User: A lone tyrosine sits among the helices of a largely hydrophobic site on the mobilization protein from Telmatospirillum siberiense. How does this 66-residue minibinder meet it?

Target: MLDQAREATMGQVEELEARRAKLEARLAEVKRRQKAVEQAAVARTASADRKVDARRKIVLGGVLLALLRSNPAALDYMRRALPPLAAERDRPLLTTVLDGLGAPVSGQNGDRAVV

Starting binder: SVEDPRRFLRSLSPEQRRELAEFLPEPFRRFVRDQEAADRGGGEVSDEAVLEAARAFPRAAVDALQ

Predicted structure:
Amino acid sequence: MLDQAREATMGQVEELEARRAKLEARLAEVKRRQKAVEQAAVARTASADRKVDARRKIVLGGVLLALLRSNPAALDYMRRALPPLAAERDRPLLTTVLDGLGAPVSGQNGDRAVV
Amino acid sequence: SVEDPRRFLRSLSPEQRRELAEFLPEPFRRFVRDQEAADRGGGEVSDEAVLEAARAFPRAAVDALQ
């Protein structure tokens, strides 16, 4: 009599524990999927931010180069000021670009008596 | 020479100043604001303010490109 009631109670506890373990496993799976979605969204945002940053740098570079082509005083100043501030790996390219901007264009028809 | 940085900044057109200000921090943005106010009011930005912006320009440009 008491042993059968105790065994029935222990059976109910075991069933409830198995049910809890199954729900916990399902919850863990949902949490893993949520984390994966969040991580993918973070990665997409970081990639988009890098693309925006790269575009801003290209535009600034273009505006600066156009200025230096048209303004000898600016070019002279930047030839002295920019290379020491640039990353070492970028200095050769920067120096080449800056030297090319100020090179005299021999034979250009731009030397004129336009009045 | 010492005048080259000032001459450079004073040579910028309003369009050039606005384009650059989008990418550059203080003191260049302050120079642009003050120059626009001076243009409206007929005054001048002080030589000291122009020189401050001109000296800061190379570092600001490099930092914006990093």

Expert: All structures and binding effects described here are computed predictions, and none has been measured. The target's Tyr77 lies against the binder's Pro5 and Phe8 in helix 1 and Pro58 in helix 4, and hydrogen-bonds to the backbone of binder Ala54. Binder Asp4 forms a salt bridge with target Arg80, while the binder's helix 2 covers target Val59, Leu60 and Val63.

User: The first round makes the binder substitutions F8N, Q16H and F23V. What happens?

Expert: The modelled interaction gets weaker, and no reliable bound arrangement emerges. Binder Phe8 originally contacts target Leu67, Ala74, Tyr77 and Met78, binder Phe23 covers target Arg56, Val59 and Leu60, and binder Gln16 makes only glancing contact. Losing both rings probably removes hydrophobic packing, though the effects cannot be separated. The starting design stays.

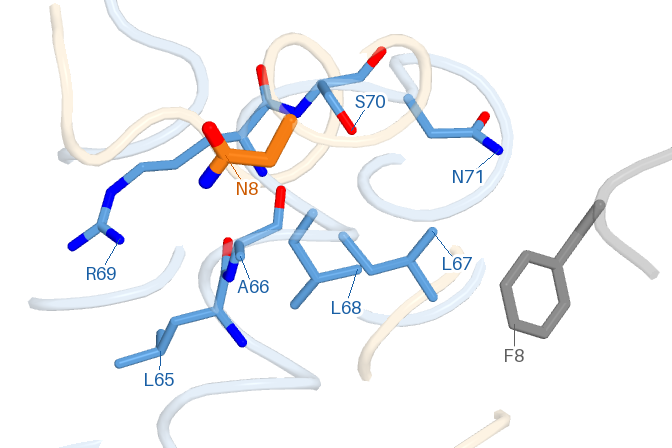
F8N near target Leu67 and Asn71, with the variant laid onto the earlier pose, the old side chain gray, the new one orange and target residues blue. Throughout, dashed lines are the polar contacts of just the one model drawn; only those that persist from model to model count as bonds in the text.

User: What about Q66L, at the binder's C-terminus?

Expert: It is predicted to be helpful. Glutamine only grazes target Asp53 and Lys57, whereas leucine settles against target Asp90, Leu93 and Leu94. A nonpolar tail plausibly suits those leucines better than an amide does. This becomes the best design so far.

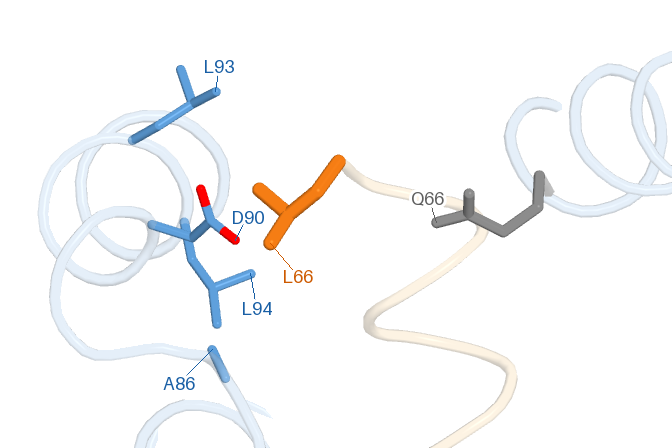
Q66L near target Asp90, Leu93 and Leu94, with the old binder laid onto the new pose.

User: And adding F23R, V62S and D63A?

Expert: The modelled interaction gets much weaker, and the binder's placement becomes uncertain. Binder Phe23 had covered target Val59 and Leu60, and binder Val62 had met target Leu82 and Ala86. Charged and polar replacements probably suit these greasy patches poorly. The set is dropped.

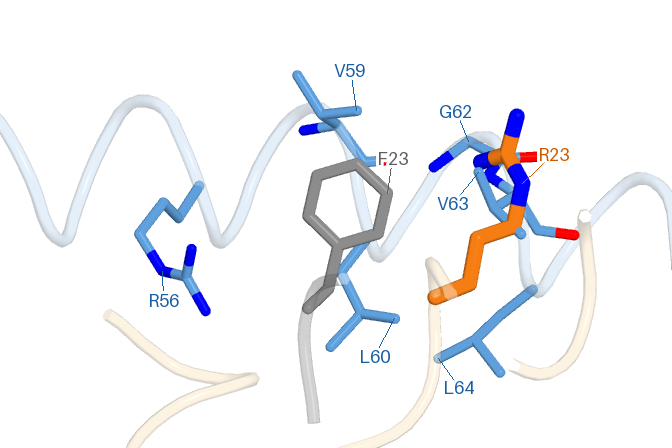
F23R near target Arg56, Val59 and Leu60, with the variant laid onto the earlier pose.

User: How do D4V, F23D and V62W fare?

Expert: They are predicted to be harmful, leaving no trustworthy pose. Binder Asp4 had rested on target Tyr77. Aspartate at binder position 23 would put a charge beside target Val59 and Leu60, and tryptophan might crowd target Leu82 and Ala86, but neither explanation is isolated.

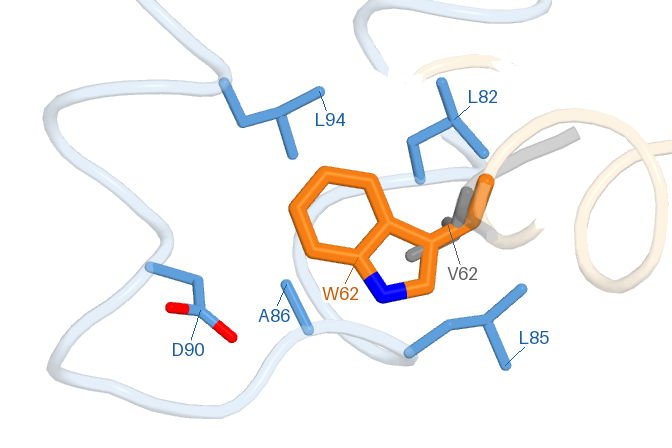
V62W beside target Leu82, Leu85 and Ala86.

User: What does A61V do in helix 4?

Expert: The modelled interaction gets stronger. Valine touches target Leu82 just as alanine does, and its extra methyl groups may fill the space more snugly. Binder Ala54 and Pro58 also regain contacts with target Tyr77, although binder Val62 leaves target Leu82 and Ala86. A61V joins Q66L in the best design so far.

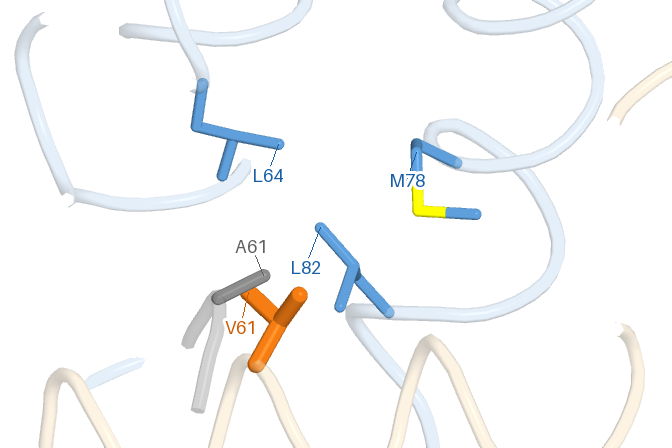
A61V among target Leu64, Met78 and Leu82.

User: And D63A by itself?

Expert: This substitution is predicted to be harmful. Neither side chain makes lasting contact with the target, so the interface offers no explanation. The binder keeps Asp63.

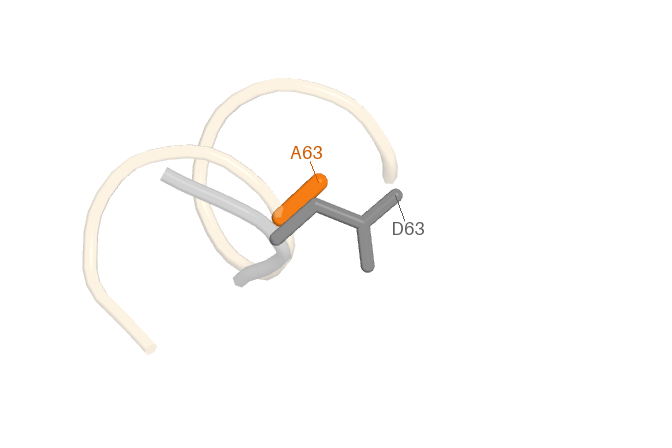
D63A, with no target residue close enough to draw.

User: What comes of R7L, L24R and R59A?

Expert: Together they are predicted to be very harmful. Binder Arg59 lies against target Leu85, which alanine hardly reaches, so arginine's long hydrocarbon stem may be useful packing. Binder position 24 loses its light touch on target Leu60, while position 7 remains marginal. None is kept.

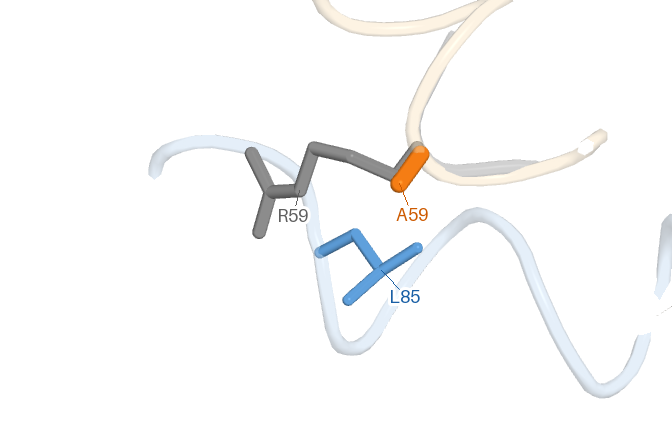
R59A beside target Leu85.

User: How about D4E, F23R and P58L?

Expert: They make the modelled interaction weaker. Binder Glu4 preserves the salt bridge to target Arg80, and binder Arg23 lies along target Val59, Leu60 and Val63, an unpromising place for a charge. Binder Leu58 extends proline's reach to target Leu82 and Leu85, but binder Ala54 loses its hydrogen bond to target Tyr77. The cost cannot be assigned to one substitution.

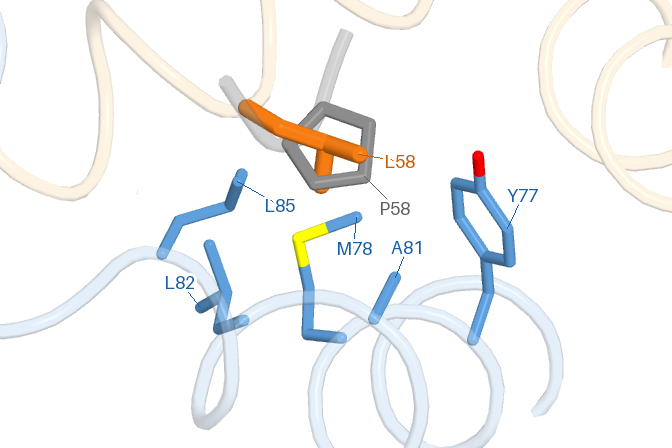
P58L among target Tyr77, Met78, Ala81, Leu82 and Leu85.

User: What if F23I is the only change?

Expert: The modelled interaction gets far weaker, with no dependable pose. Isoleucine is still hydrophobic, so shape seems to matter: a flat ring may lie across target Arg56, Val59 and Leu60 in a way that a branched chain cannot.

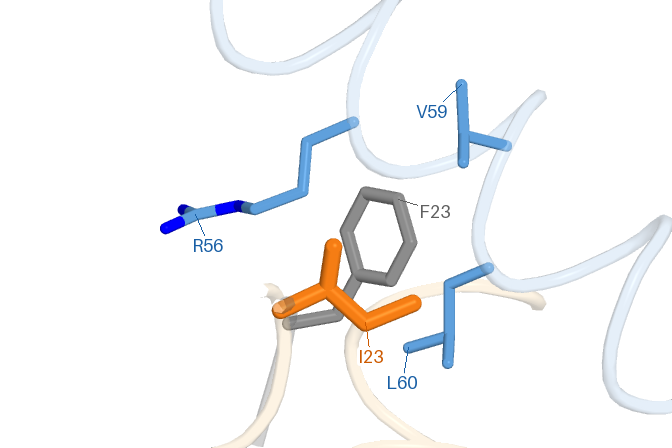
F23I beside target Arg56, Val59 and Leu60.

User: And L9I, F23H and L24F together?

Expert: The combination is predicted to be helpful. Binder His23 retains a flat ring and shifts to target Leu60 and Val63. In the adjoining loop, binder Phe24 rests on target Leu60, which leucine only brushed, and binder Gln16 gains a hydrogen bond to target Asn71. Binder position 9 has no stable target contact either way. Better coverage of Leu60 may contribute, but no single substitution can take the credit. All three enter the best design so far.

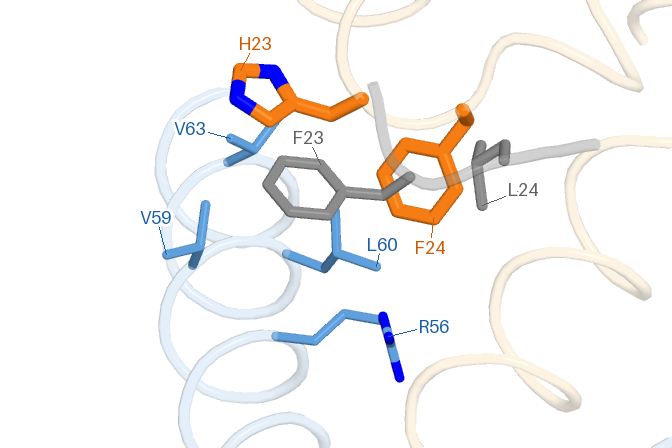
F23H and L24F beside target Val59, Leu60 and Val63.

User: From there, what do H23R, P58L and V61L do?

Expert: The modelled interaction weakens. Binder Arg23 keeps target Leu60 but loses Val63, and binder Leu61 trades target Leu64 for Met78. Binder Leu58 again spreads to target Leu82 and Leu85, while target Tyr77 loses its contacts with binder Pro5 and Ala54. The larger side chains may shift how helix 4 sits.

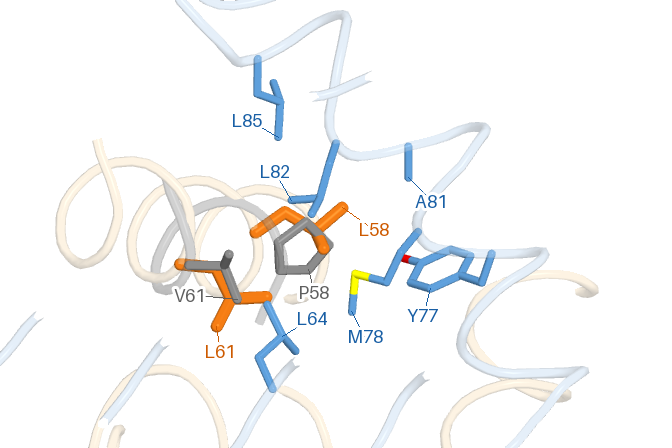
P58L and V61L near target Leu64, Tyr77, Met78 and Leu82.

User: What does P58L do alone?

Expert: It is predicted to be strongly harmful. Leucine gains target Leu82 and Leu85 but gives up Tyr77, and binder Ala54 loses its hydrogen bond to that tyrosine. Proline's compact, rigid ring probably seats this stretch against target Tyr77, Met78 and Ala81, so it is hard to replace with something longer.

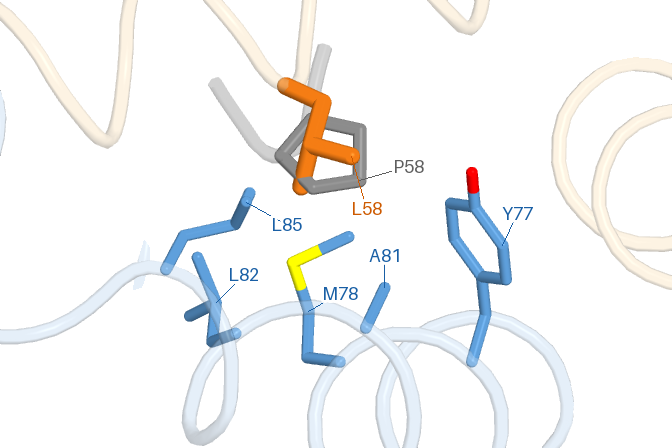
P58L beside target Tyr77, Met78, Ala81 and Leu85.

User: How does a round of R7Y, L20W and A54L turn out?

Expert: The modelled interaction becomes much weaker. Binder Trp20 moves from leucine's spot on target Leu67 to Leu60, Val63 and Leu64, and binder Leu54 adds contact with target Tyr77. However, the salt bridges from binder Arg7 to target Asp76 and binder Asp4 to target Arg80 disappear, as does binder Ser11's hydrogen bond to target Asn71. The added bulk apparently fails to repay these polar losses.

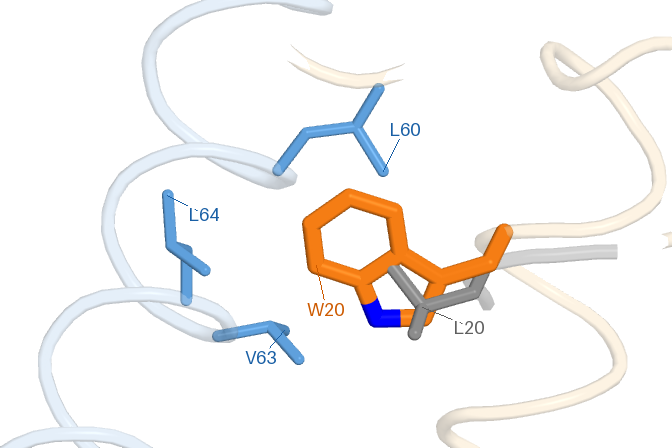
L20W near target Leu60, Val63 and Leu64, with the old binder laid onto the new pose.

User: What about S11H, P58W and R59G?

Expert: These are predicted to be very harmful, and the binder cannot be placed with confidence. They replace the serine bonded to target Asn71, the proline against target Tyr77 and the arginine on target Leu85. Tryptophan may be too large, and glycine may loosen helix 4.

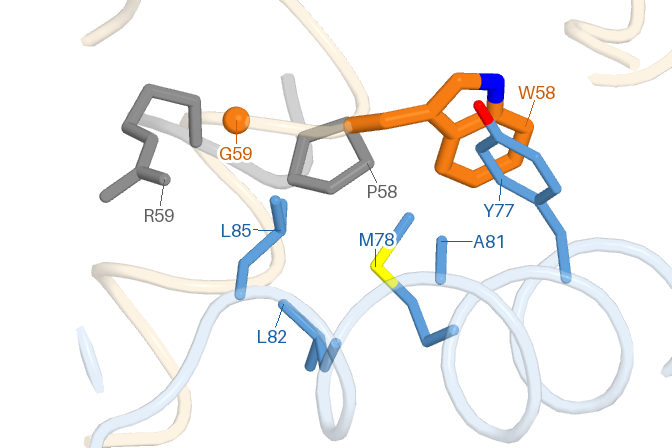
P58W and R59G near target Tyr77, Ala81 and Leu85, with the variant laid onto the earlier pose.

User: And P58A, V62A and A64S?

Expert: A much weaker modelled interaction results. Binder Ala58 still meets target Tyr77 but no longer Met78 or Ala81. Binder Ala62 stays on target Leu85, and binder Ser64 skims target Lys57 and Leu60 as alanine did. The trimmed helix face probably leaves hydrophobic space unfilled.

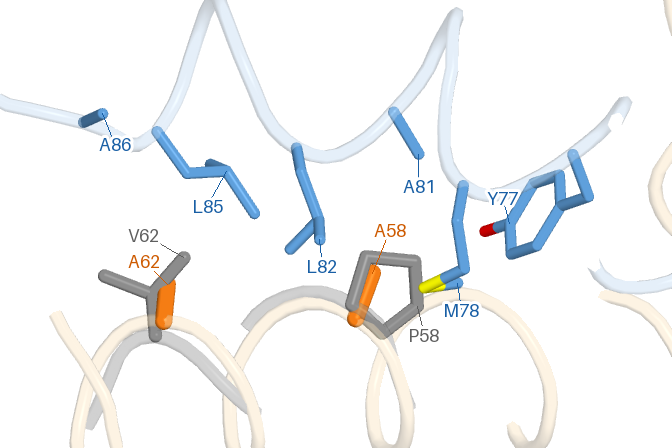
P58A and V62A near target Tyr77, Met78, Ala81 and Leu85.

User: What happens with V61F?

Expert: It is predicted to be highly harmful. Phenylalanine contacts target Leu64 and Leu82, as valine does, but binder Gln16 loses its hydrogen bond to target Asn71 and binder His23 leaves target Val63. The ring may overfill the space and displace helix 2.

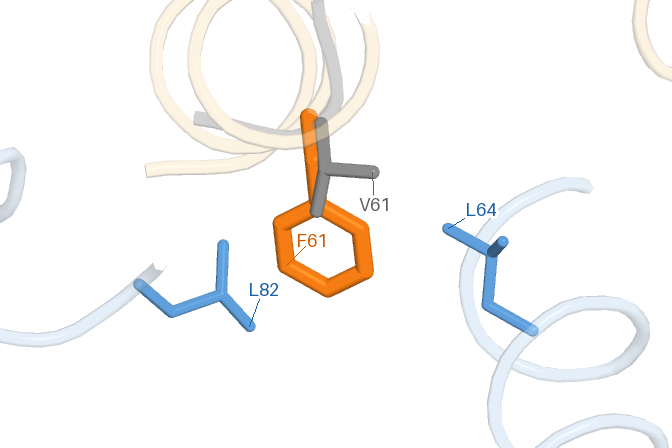
V61F beside target Leu64 and Leu82.

User: How do R7L, A54E and R55H compare with the best design so far?

Expert: The modelled interaction gets far weaker. Binder Leu7 gives up arginine's contact with target Ala73 and its salt bridge to Asp76. Binder Glu54 keeps the backbone hydrogen bond and leans on target Tyr77, which binder position 55 still only grazes. Binder Asp4 and Gln16 also lose polar contacts, so a disrupted polar network is a plausible cause.

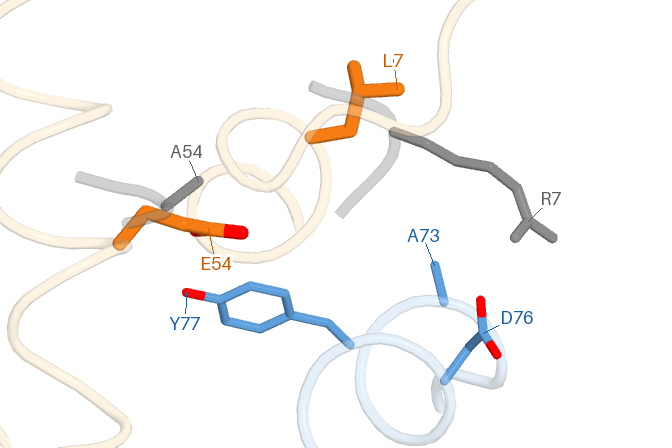
A54E and R7L near target Ala73, Asp76 and Tyr77.

User: What about D4E, P58L and R59M?

Expert: This set is predicted to be very harmful. Binder Glu4 still pairs with target Arg80, binder Met59 still covers target Leu85, and binder Leu58 again reaches further than proline. Meanwhile, binder Arg7 slips off target Ala73, and binder Gln16 off target Leu67 and Ser70. P58L is a likely contributor, given its result alone.

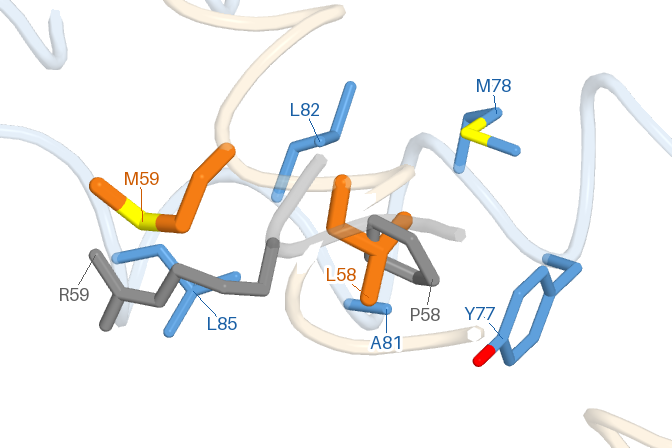
P58L and R59M near target Tyr77, Leu82 and Leu85.

User: And P5L, in helix 1?

Expert: The modelled interaction weakens greatly. Proline rests against target Tyr77, whereas leucine scarcely meets it, and binder Phe8 loses that tyrosine too. Proline may shape the start of the helix so that both residues reach the ring. It stays.

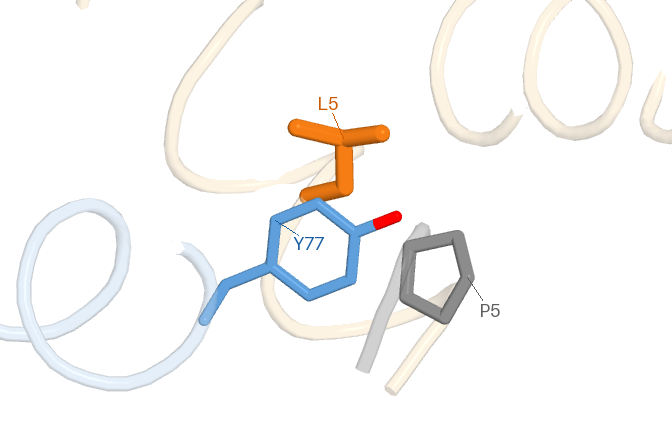
P5L beside target Tyr77.

User: Which design is best overall?

Expert: The one carrying L9I, F23H, L24F, A61V and Q66L. Its modelled interaction is far stronger than the starting design's, and its interface is predicted with confidence.

Final binder: SVEDPRRFIRSLSPEQRRELAEHFPEPFRRFVRDQEAADRGGGEVSDEAVLEAARAFPRAVVDALL

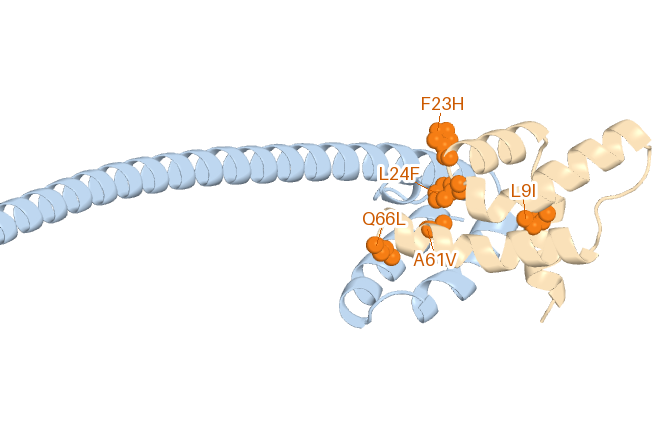
The whole final complex, with the target pale blue, the binder pale orange and side chains that differ from the start as orange spheres.

User: What does this target want from a binder?

Expert: The predictions favor a close fit around target Tyr77, with prolines at binder positions 5 and 58, Phe8 alongside and a backbone hydrogen bond from Ala54. They favor a modest hydrophobic side chain at binder position 61, where valine beats both alanine and phenylalanine near target Leu64 and Leu82, and leucine over glutamine at position 66.

Over target Leu60 and Val63, they favor a flat ring at binder position 23, with His23 and Phe24 supported only as part of a combination. The best model also keeps polar links from binder Asp4 and Arg7 to target Arg80 and Asp76, and from binder Ser11 and Gln16 to the target's Ser70 and Asn71 region, though their individual worth is untested.

The predictions argue against replacing either proline, putting isoleucine at position 23, overfilling position 61 or changing Asp63 to alanine, despite its lack of steady contacts. Less directly, they discourage charges facing the target's hydrophobic patches. Touching more of the target does not by itself strengthen the modelled interaction.